User: The target is a bacterial helix-turn-helix transcriptional regulator, and the binder is a nanobody.

Target sequence: MRRRRTSRPRVRLNPQAVWEHLSRRDMTQNELARAAGISPGHISFLMNGKRSPSPGVRRRLRAALGVTDFDELFILESPRE

Starting nanobody: QLQLVETGGGLVKPGGSLRLSCVVSGFTLSGYLMAWVRQAPGKELEWVSDILQDENYIYYADSVKGRFTISTDNAKNTLYLQMSSLKPEDTAVYYCARVDFGDDGSSLYWGQGTQVTVSS

Predicted starting complex, target first:
Amino acid sequence: MRRRRTSRPRVRLNPQAVWEHLSRRDMTQNELARAAGISPGHISFLMNGKRSPSPGVRRRLRAALGVTDFDELFILESPRE
Amino acid sequence: QLQLVETGGGLVKPGGSLRLSCVVSGFTLSGYLMAWVRQAPGKELEWVSDILQDENYIYYADSVKGRFTISTDNAKNTLYLQMSSLKPEDTAVYYCARVDFGDDGSSLYWGQGTQVTVSS
Repeated sequence: MRRRRTSRPRVRLNPQAVWEHLSRRDMTQNELARAAGISPGHISFLMNGKRSPSPGVRRRLRAALGVTDFDELFILESPRE
Repeated sequence: QLQLVETGGGLVKPGGSLRLSCVVSGFTLSGYLMAWVRQAPGKELEWVSDILQDENYIYYADSVKGRFTISTDNAKNTLYLQMSSLKPEDTAVYYCARVDFGDDGSSLYWGQGTQVTVSS
């Protein structure tokens, strides 16, 4: 019998961290979206907290901003909420 | 089966207008991030506008802001792009797309495109 997982941790993009990185690089949010291969709407919903970034999107965002550590851009939220 | 069909392209003089239509089937427009993207020969794709009705979200690229309007007709499951004050640099193939929040970036489901040519 197959066991089903009923919860997963949420990952959120930290918008304040993103704005700091964009400012240091003289980049716009839409330039980040282009560099990360996501649409303007996609980045907007990540920044608003309306969508969680997938592992692939997280890798692309880190690459586009030249960062390596998860904690520089993302927050792992408890599933207890 | 998911389908997107663009129509309404053509040849138009600078300053003219066109309305592009995209009839979709296999899903309900209002629940998905829908986009118009364009590509001129030898150029990269450019995001022109996207809309998510259920979130009251609309975006326009700076190059088209004030000239283009994205809209929908949910009864016809159709996405529109009203283009006015057209310029030669608007010349491109225009694609209607559904944007999915994919694991490796934004995934697009898009149609075959419709050519817009702005030339005197």

Where do they meet?

Expert: The site centres on the target helix carrying Pro40, Gly41, His42 and Phe45, flanked by loops bearing Ile38 and Ser39 on one side and Lys50 and Arg51 on the other. Numbering is sequential along each chain, not by an antibody scheme. All structures and outcomes here are computed predictions, with no measurement behind them.

User: What does D50E do in the nanobody's CDR2?

Expert: D50E is expected to enhance affinity greatly, and this variant becomes the baseline. Asp50 hydrogen-bonds to the backbone of target Gly41. Glu50 keeps that bond and adds one to target Ser39, probably because its extra methylene extends the carboxylate's reach. Binder Leu33 and Tyr59 lose their respective contacts with target Phe45 and Asn30.

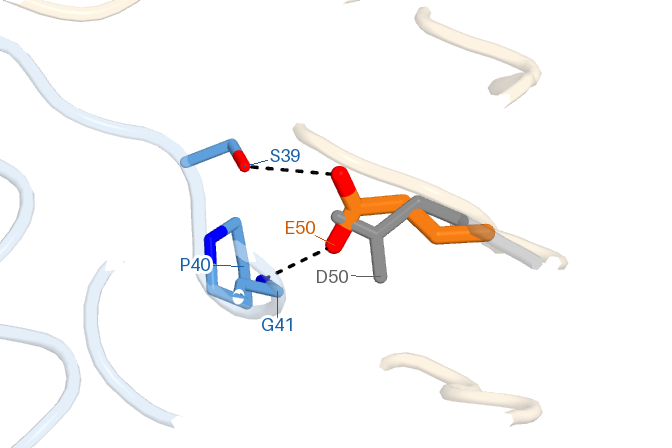
D50E beside target Ser39, Pro40 and Gly41, with the old side chain gray, the new one orange and target residues blue. Only one of the repeated predictions is pictured each time, with dashes for its possible hydrogen bonds; some don't hold up in repeat predictions, and the text doesn't count them.

User: And F101T, in CDR3?

Expert: With F101T, predicted binding is sharply reduced. Phe101 rests against target His42, Phe45 and Arg51, whereas the threonine variant cannot be placed reliably. A small, polar side chain seems a poor substitute on this largely aromatic patch.

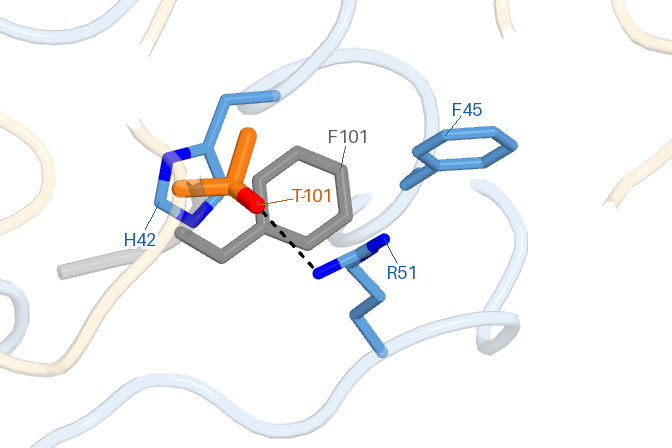
F101T with target His42, Phe45 and Arg51.

User: What about L52V with G105H?

Expert: The pair is predicted to bind more weakly. In CDR2, Val52 meets target Phe45 as leucine does. In CDR3, Gly105 grazes the target around Gly37 and Ile38, while His105 finds no lasting partner. Binder Tyr57 gains contact with target Ser44, but binder Asp104 loses a salt bridge to target Arg60. Either swap could be responsible.

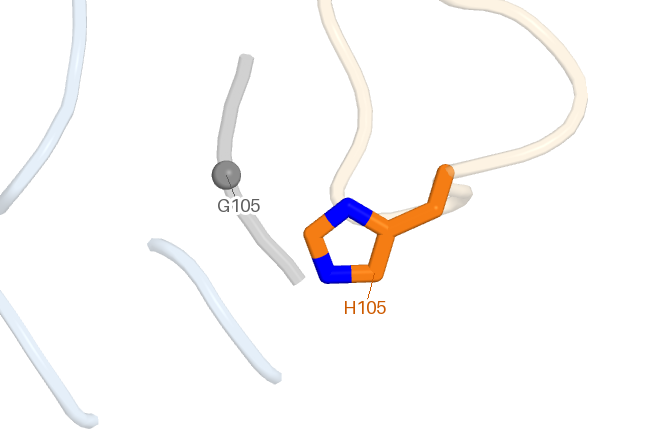
G105H, with the old binder laid onto the new pose and no target residue near enough to draw.

User: How does S106G fare?

Expert: S106G is less likely to bind, by the model. In CDR3, Ser106 lies against target Ile38 and hydrogen-bonds to target His42 and the backbones of Gly37 and Ser39. Glycine only brushes this stretch, and binder Asp103 and Asp104 lose bonds to target Gly56 and Arg60. Removing the side chain may loosen the loop.

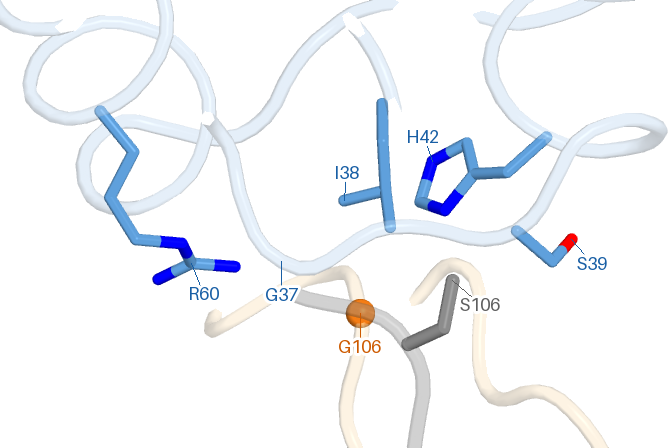
S106G among target Gly37, Ile38, Ser39, His42 and Arg60.

User: And S106Q together with L108V?

Expert: Predicted binding is improved, and both swaps carry forward. Gln106 retains serine's contacts with target Ile38, Ser39 and His42, though not the Gly37 bond. Binder position 108 has no stable contact either way. Binder Tyr57 picks up target Ser44, while CDR3 gives up backbone bonds to target Ser54, Gly56 and Arg60. These contacts do not readily explain the gain.

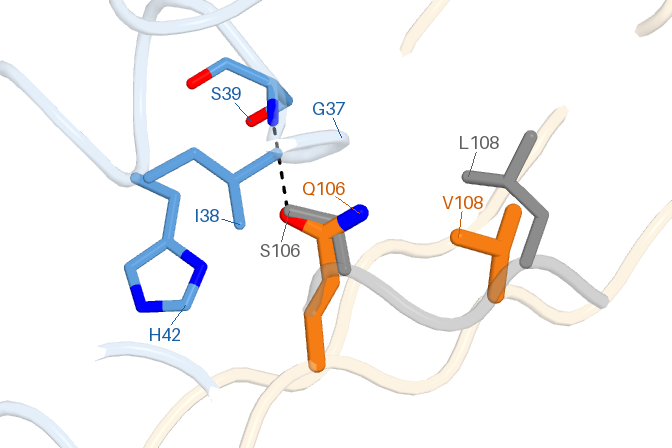
S106Q and L108V with target Gly37, Ile38, Ser39 and His42.

User: What happens with Y57Q and Q106Y?

Expert: They are expected to reduce affinity severely. In the baseline, CDR2's Tyr57 covers target Gly41, Ser44 and Phe45, and Gln106 bonds to target Ser39 and His42. The variant has no dependable pose, so a ring lost at one position and crowding at the other are both only possible causes.

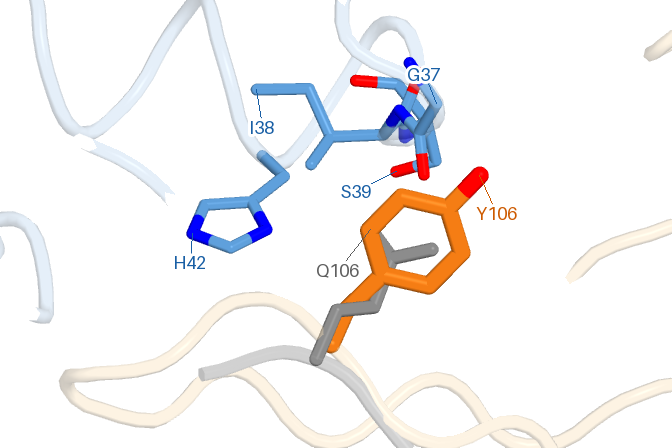
Q106Y laid onto the earlier design's pose, near target Gly37, Ile38, Ser39 and His42.

User: V99D plus F101N?

Expert: This variant is predicted to bind far more weakly. In CDR3, Val99 skims target Ser39, whereas Asp99 forms a salt bridge with target Arg51. Asn101 still touches Arg51 but lacks phenylalanine's contacts with target His42 and Phe45, and binder Gln106 lets go of target Ile38 and Ser39. The new charge pair apparently cannot offset the losses.

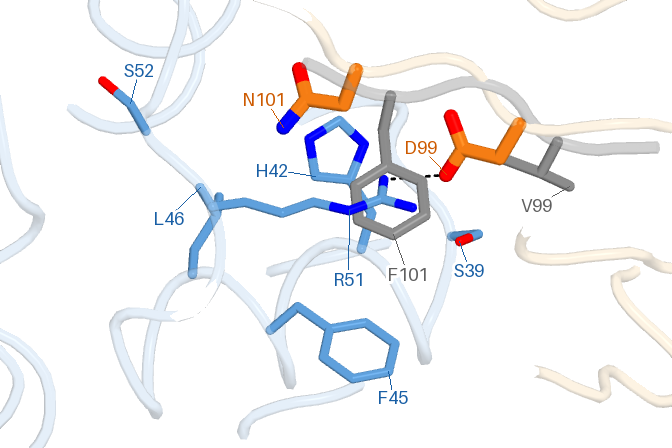
V99D and F101N with target residues including Ser39, His42, Phe45 and Arg51.

User: What does Y59I do?

Expert: Y59I makes binding much less likely, by the model. Both side chains sit against target Pro40, but nearby binder Tyr57 loses its hydrogen bond to the target's Gly41 backbone, even as binder Leu33 regains target Phe45. Tyr59 may help hold CDR2 in position in a way that branched isoleucine cannot.

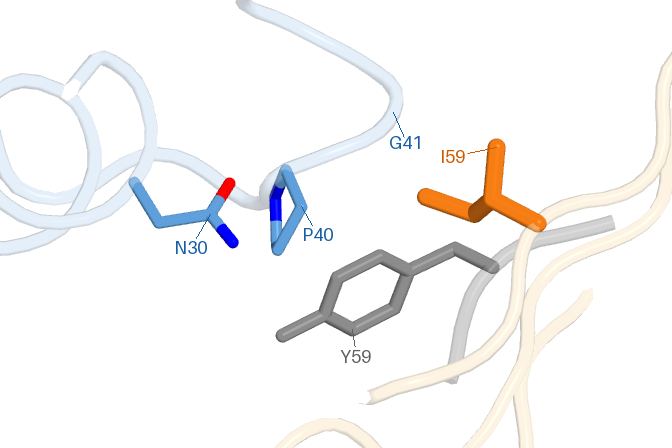
Y59I beside target Asn30, Pro40 and Gly41.

User: And Y57E with V99L?

Expert: Predicted binding is greatly reduced, and no trustworthy pose emerges. Val99 has only a glancing contact with target Ser39, while Tyr57 lies across target Gly41, Ser44 and Phe45. Replacing that ring with a charge could be costly, although the swaps are not separated.

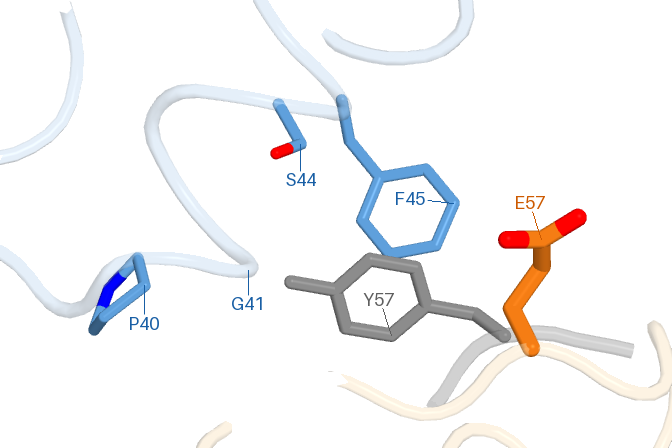
Y57E laid onto the earlier design's pose, with target Pro40, Gly41, Ser44 and Phe45.

User: How about F101I and S107K?

Expert: This variant is predicted to bind more tightly, giving a new baseline. Ile101 covers target His42, Phe45 and Arg51 as phenylalanine does, so a ring appears unnecessary, and binder Leu33 again reaches Phe45. Further along CDR3, neither Ser107 nor Lys107 engages the target steadily. The contacts leave open which swap helps.

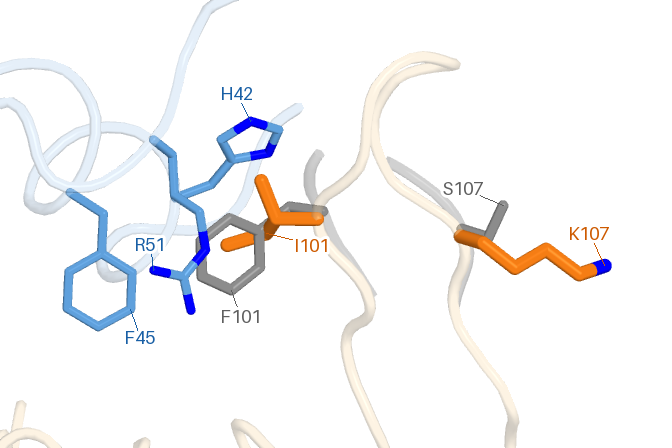
F101I and S107K with target His42, Phe45 and Arg51.

User: What is the effect of E50H with Y57V?

Expert: These two CDR2 swaps are expected to reduce affinity drastically. Glu50 and Tyr57 both hydrogen-bond to the backbone of target Gly41, with Glu50 also reaching target Ser39. The model cannot settle on a placement for the variant. Histidine may fail to reproduce the carboxylate's bonds, and valine has neither tyrosine's hydroxyl nor its broad face, but the share of each is unknown.

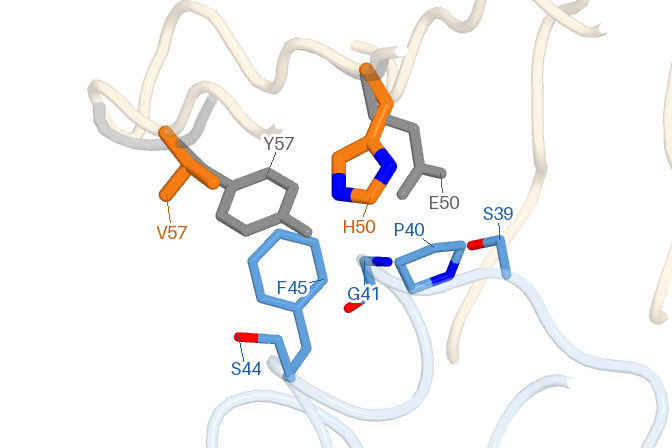
E50H and Y57V laid onto the earlier design's pose, with target Ser39, Pro40, Gly41, Ser44 and Phe45.

User: What comes of G102S with D104T?

Expert: Predicted binding is essentially unchanged, so the baseline stays. Both CDR3 positions merely graze target Ser54 before and after, and Ser102 also brushes target Ser52. Such peripheral positions plausibly have little to gain or lose.

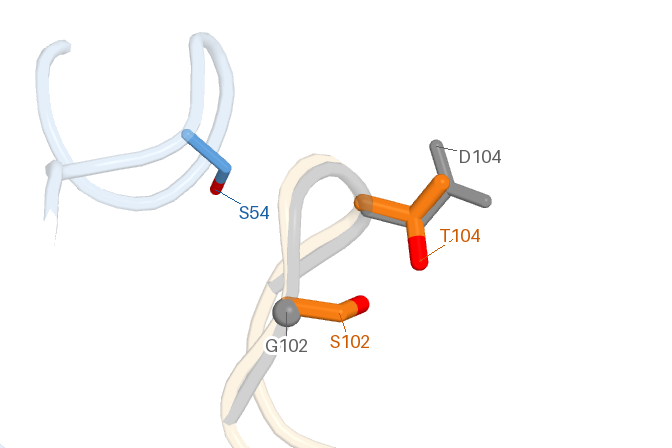
G102S and D104T near target Ser54.

User: And I101V?

Expert: I101V is predicted to bind more weakly. Valine keeps isoleucine's contacts with target His42 and Arg51 but drops the one with Phe45. Both side chains are branched and hydrophobic, differing by a single carbon, which suggests that this position needs enough length to span the whole patch.

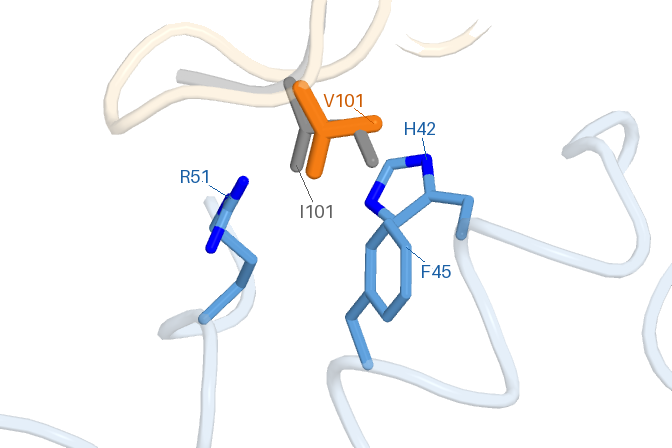
I101V with target His42, Phe45 and Arg51.

User: How do E55D and I101S fare together?

Expert: By the model, this variant is less likely to bind. In CDR2, Glu55 leans on target Phe45 and forms a salt bridge with target Lys50. The shorter Asp55 keeps the bridge but rests on Lys50 instead. Ser101 only skims target His42 and Arg51, so both swaps withdraw from Phe45. CDR3 gains backbone hydrogen bonds to target Arg51 and Ser54 and a salt bridge to target Arg59, which seemingly do not make up for the lost packing.

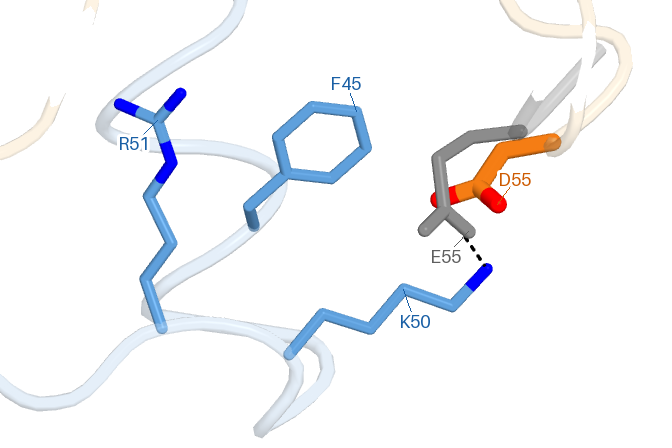
E55D beside target Phe45, Lys50 and Arg51.

User: What about E50D with L52F?

Expert: Predicted binding is reduced. Returning to Asp50 keeps the bond to the target's Gly41 backbone and gives up the one to Ser39, while Phe52 meets target Phe45 as leucine does. This agrees with the earlier advantage of glutamate on its own, though the bulkier Phe52 could also contribute.

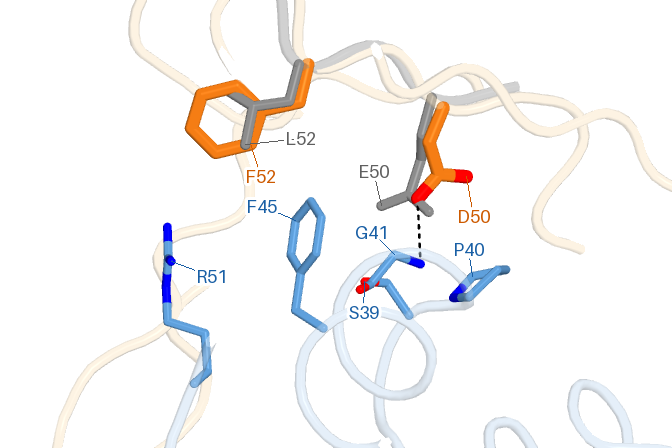
E50D and L52F with target Ser39, Pro40, Gly41, Phe45 and Arg51.

User: And I101F plus Q106E?

Expert: The pair is expected to reduce affinity. Phe101 covers the same target residues as isoleucine, although binder Leu33 loses target Phe45. Glu106 retains glutamine's contacts with target Ile38, Ser39 and His42 and engages Ser39 further, so the contacts offer no clear explanation. One possibility is the cost of partly burying a charged carboxylate where a neutral amide sits.

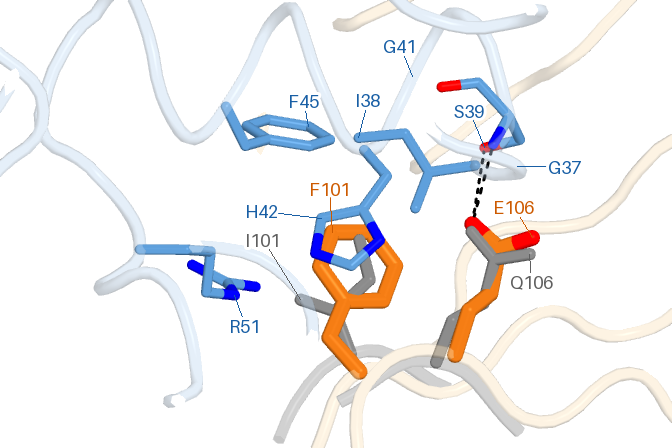
I101F and Q106E with target residues including Ile38, Ser39, His42, Phe45 and Arg51.

User: What does I101F do alone?

Expert: I101F is predicted to bind about as tightly as the baseline, which keeps Ile101. Either side chain spans target His42, Phe45 and Arg51, and again binder Leu33 loses Phe45. Since the two residues look interchangeable, this points to Q106E as the liability in the previous variant. It also suggests that S107K accounts for the earlier gain, despite having no steady target partner.

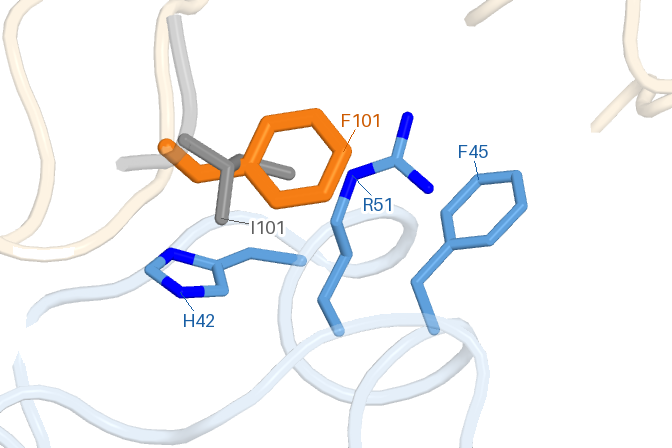
I101F with target His42, Phe45 and Arg51.

User: And L52H?

Expert: With L52H, predicted binding is improved, and the swap joins the baseline. Leucine and histidine both lie against target Phe45 from CDR2. Histidine's flat, polar ring may suit that aromatic neighbour and its surroundings, but with the same partner before and after, the contacts alone do not explain the gain.

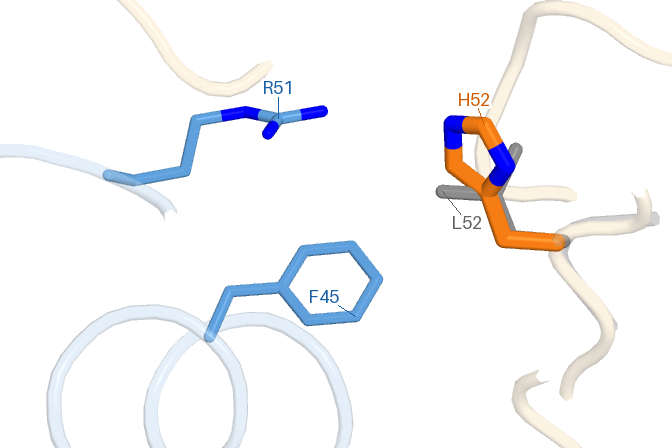
L52H beside target Phe45 and Arg51.

User: Which design comes out best overall?

Expert: It is the L52H variant, which also carries D50E, F101I, S106Q, S107K and L108V. It is predicted to bind far more tightly than the starting nanobody, and its interface is modelled with confidence.

Final nanobody: QLQLVETGGGLVKPGGSLRLSCVVSGFTLSGYLMAWVRQAPGKELEWVSEIHQDENYIYYADSVKGRFTISTDNAKNTLYLQMSSLKPEDTAVYYCARVDIGDDGQKVYWGQGTQVTVSS

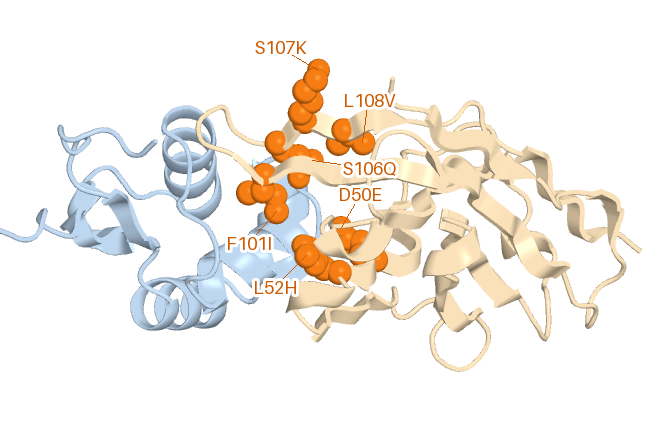
The whole final complex, with the target pale blue, the binder pale orange and side chains that differ from the start as orange spheres.

User: So what does this target want from a binder?

Expert: The predictions favor close packing around target Phe45, with hydrogen bonds to target Ser39, Gly41 and His42. In CDR2, that means glutamate at 50, long enough to reach both Ser39 and Gly41, and tyrosines at 57 and 59 lying along the target helix. Binder His52, Glu55 and Leu33 help surround Phe45, with Glu55 also pairing with target Lys50 and Arg51, while framework Trp47 rests on target Ser39 and Pro40. In CDR3, they favor a sizeable hydrophobic side chain at 101, either isoleucine or phenylalanine, and a neutral hydrogen-bonding one such as glutamine at 106. Lys107 appears helpful for reasons the contacts do not show, and positions 102 and 104 seem tolerant.

The predictions disfavor small or polar residues at 101, aspartate at 50, isoleucine at 59, and glycine or probably glutamate at 106. Every variant replacing Tyr57 also fares far worse, though always alongside another swap. Above all, they argue against trading packing on target Phe45 for extra salt bridges at the edge of the site.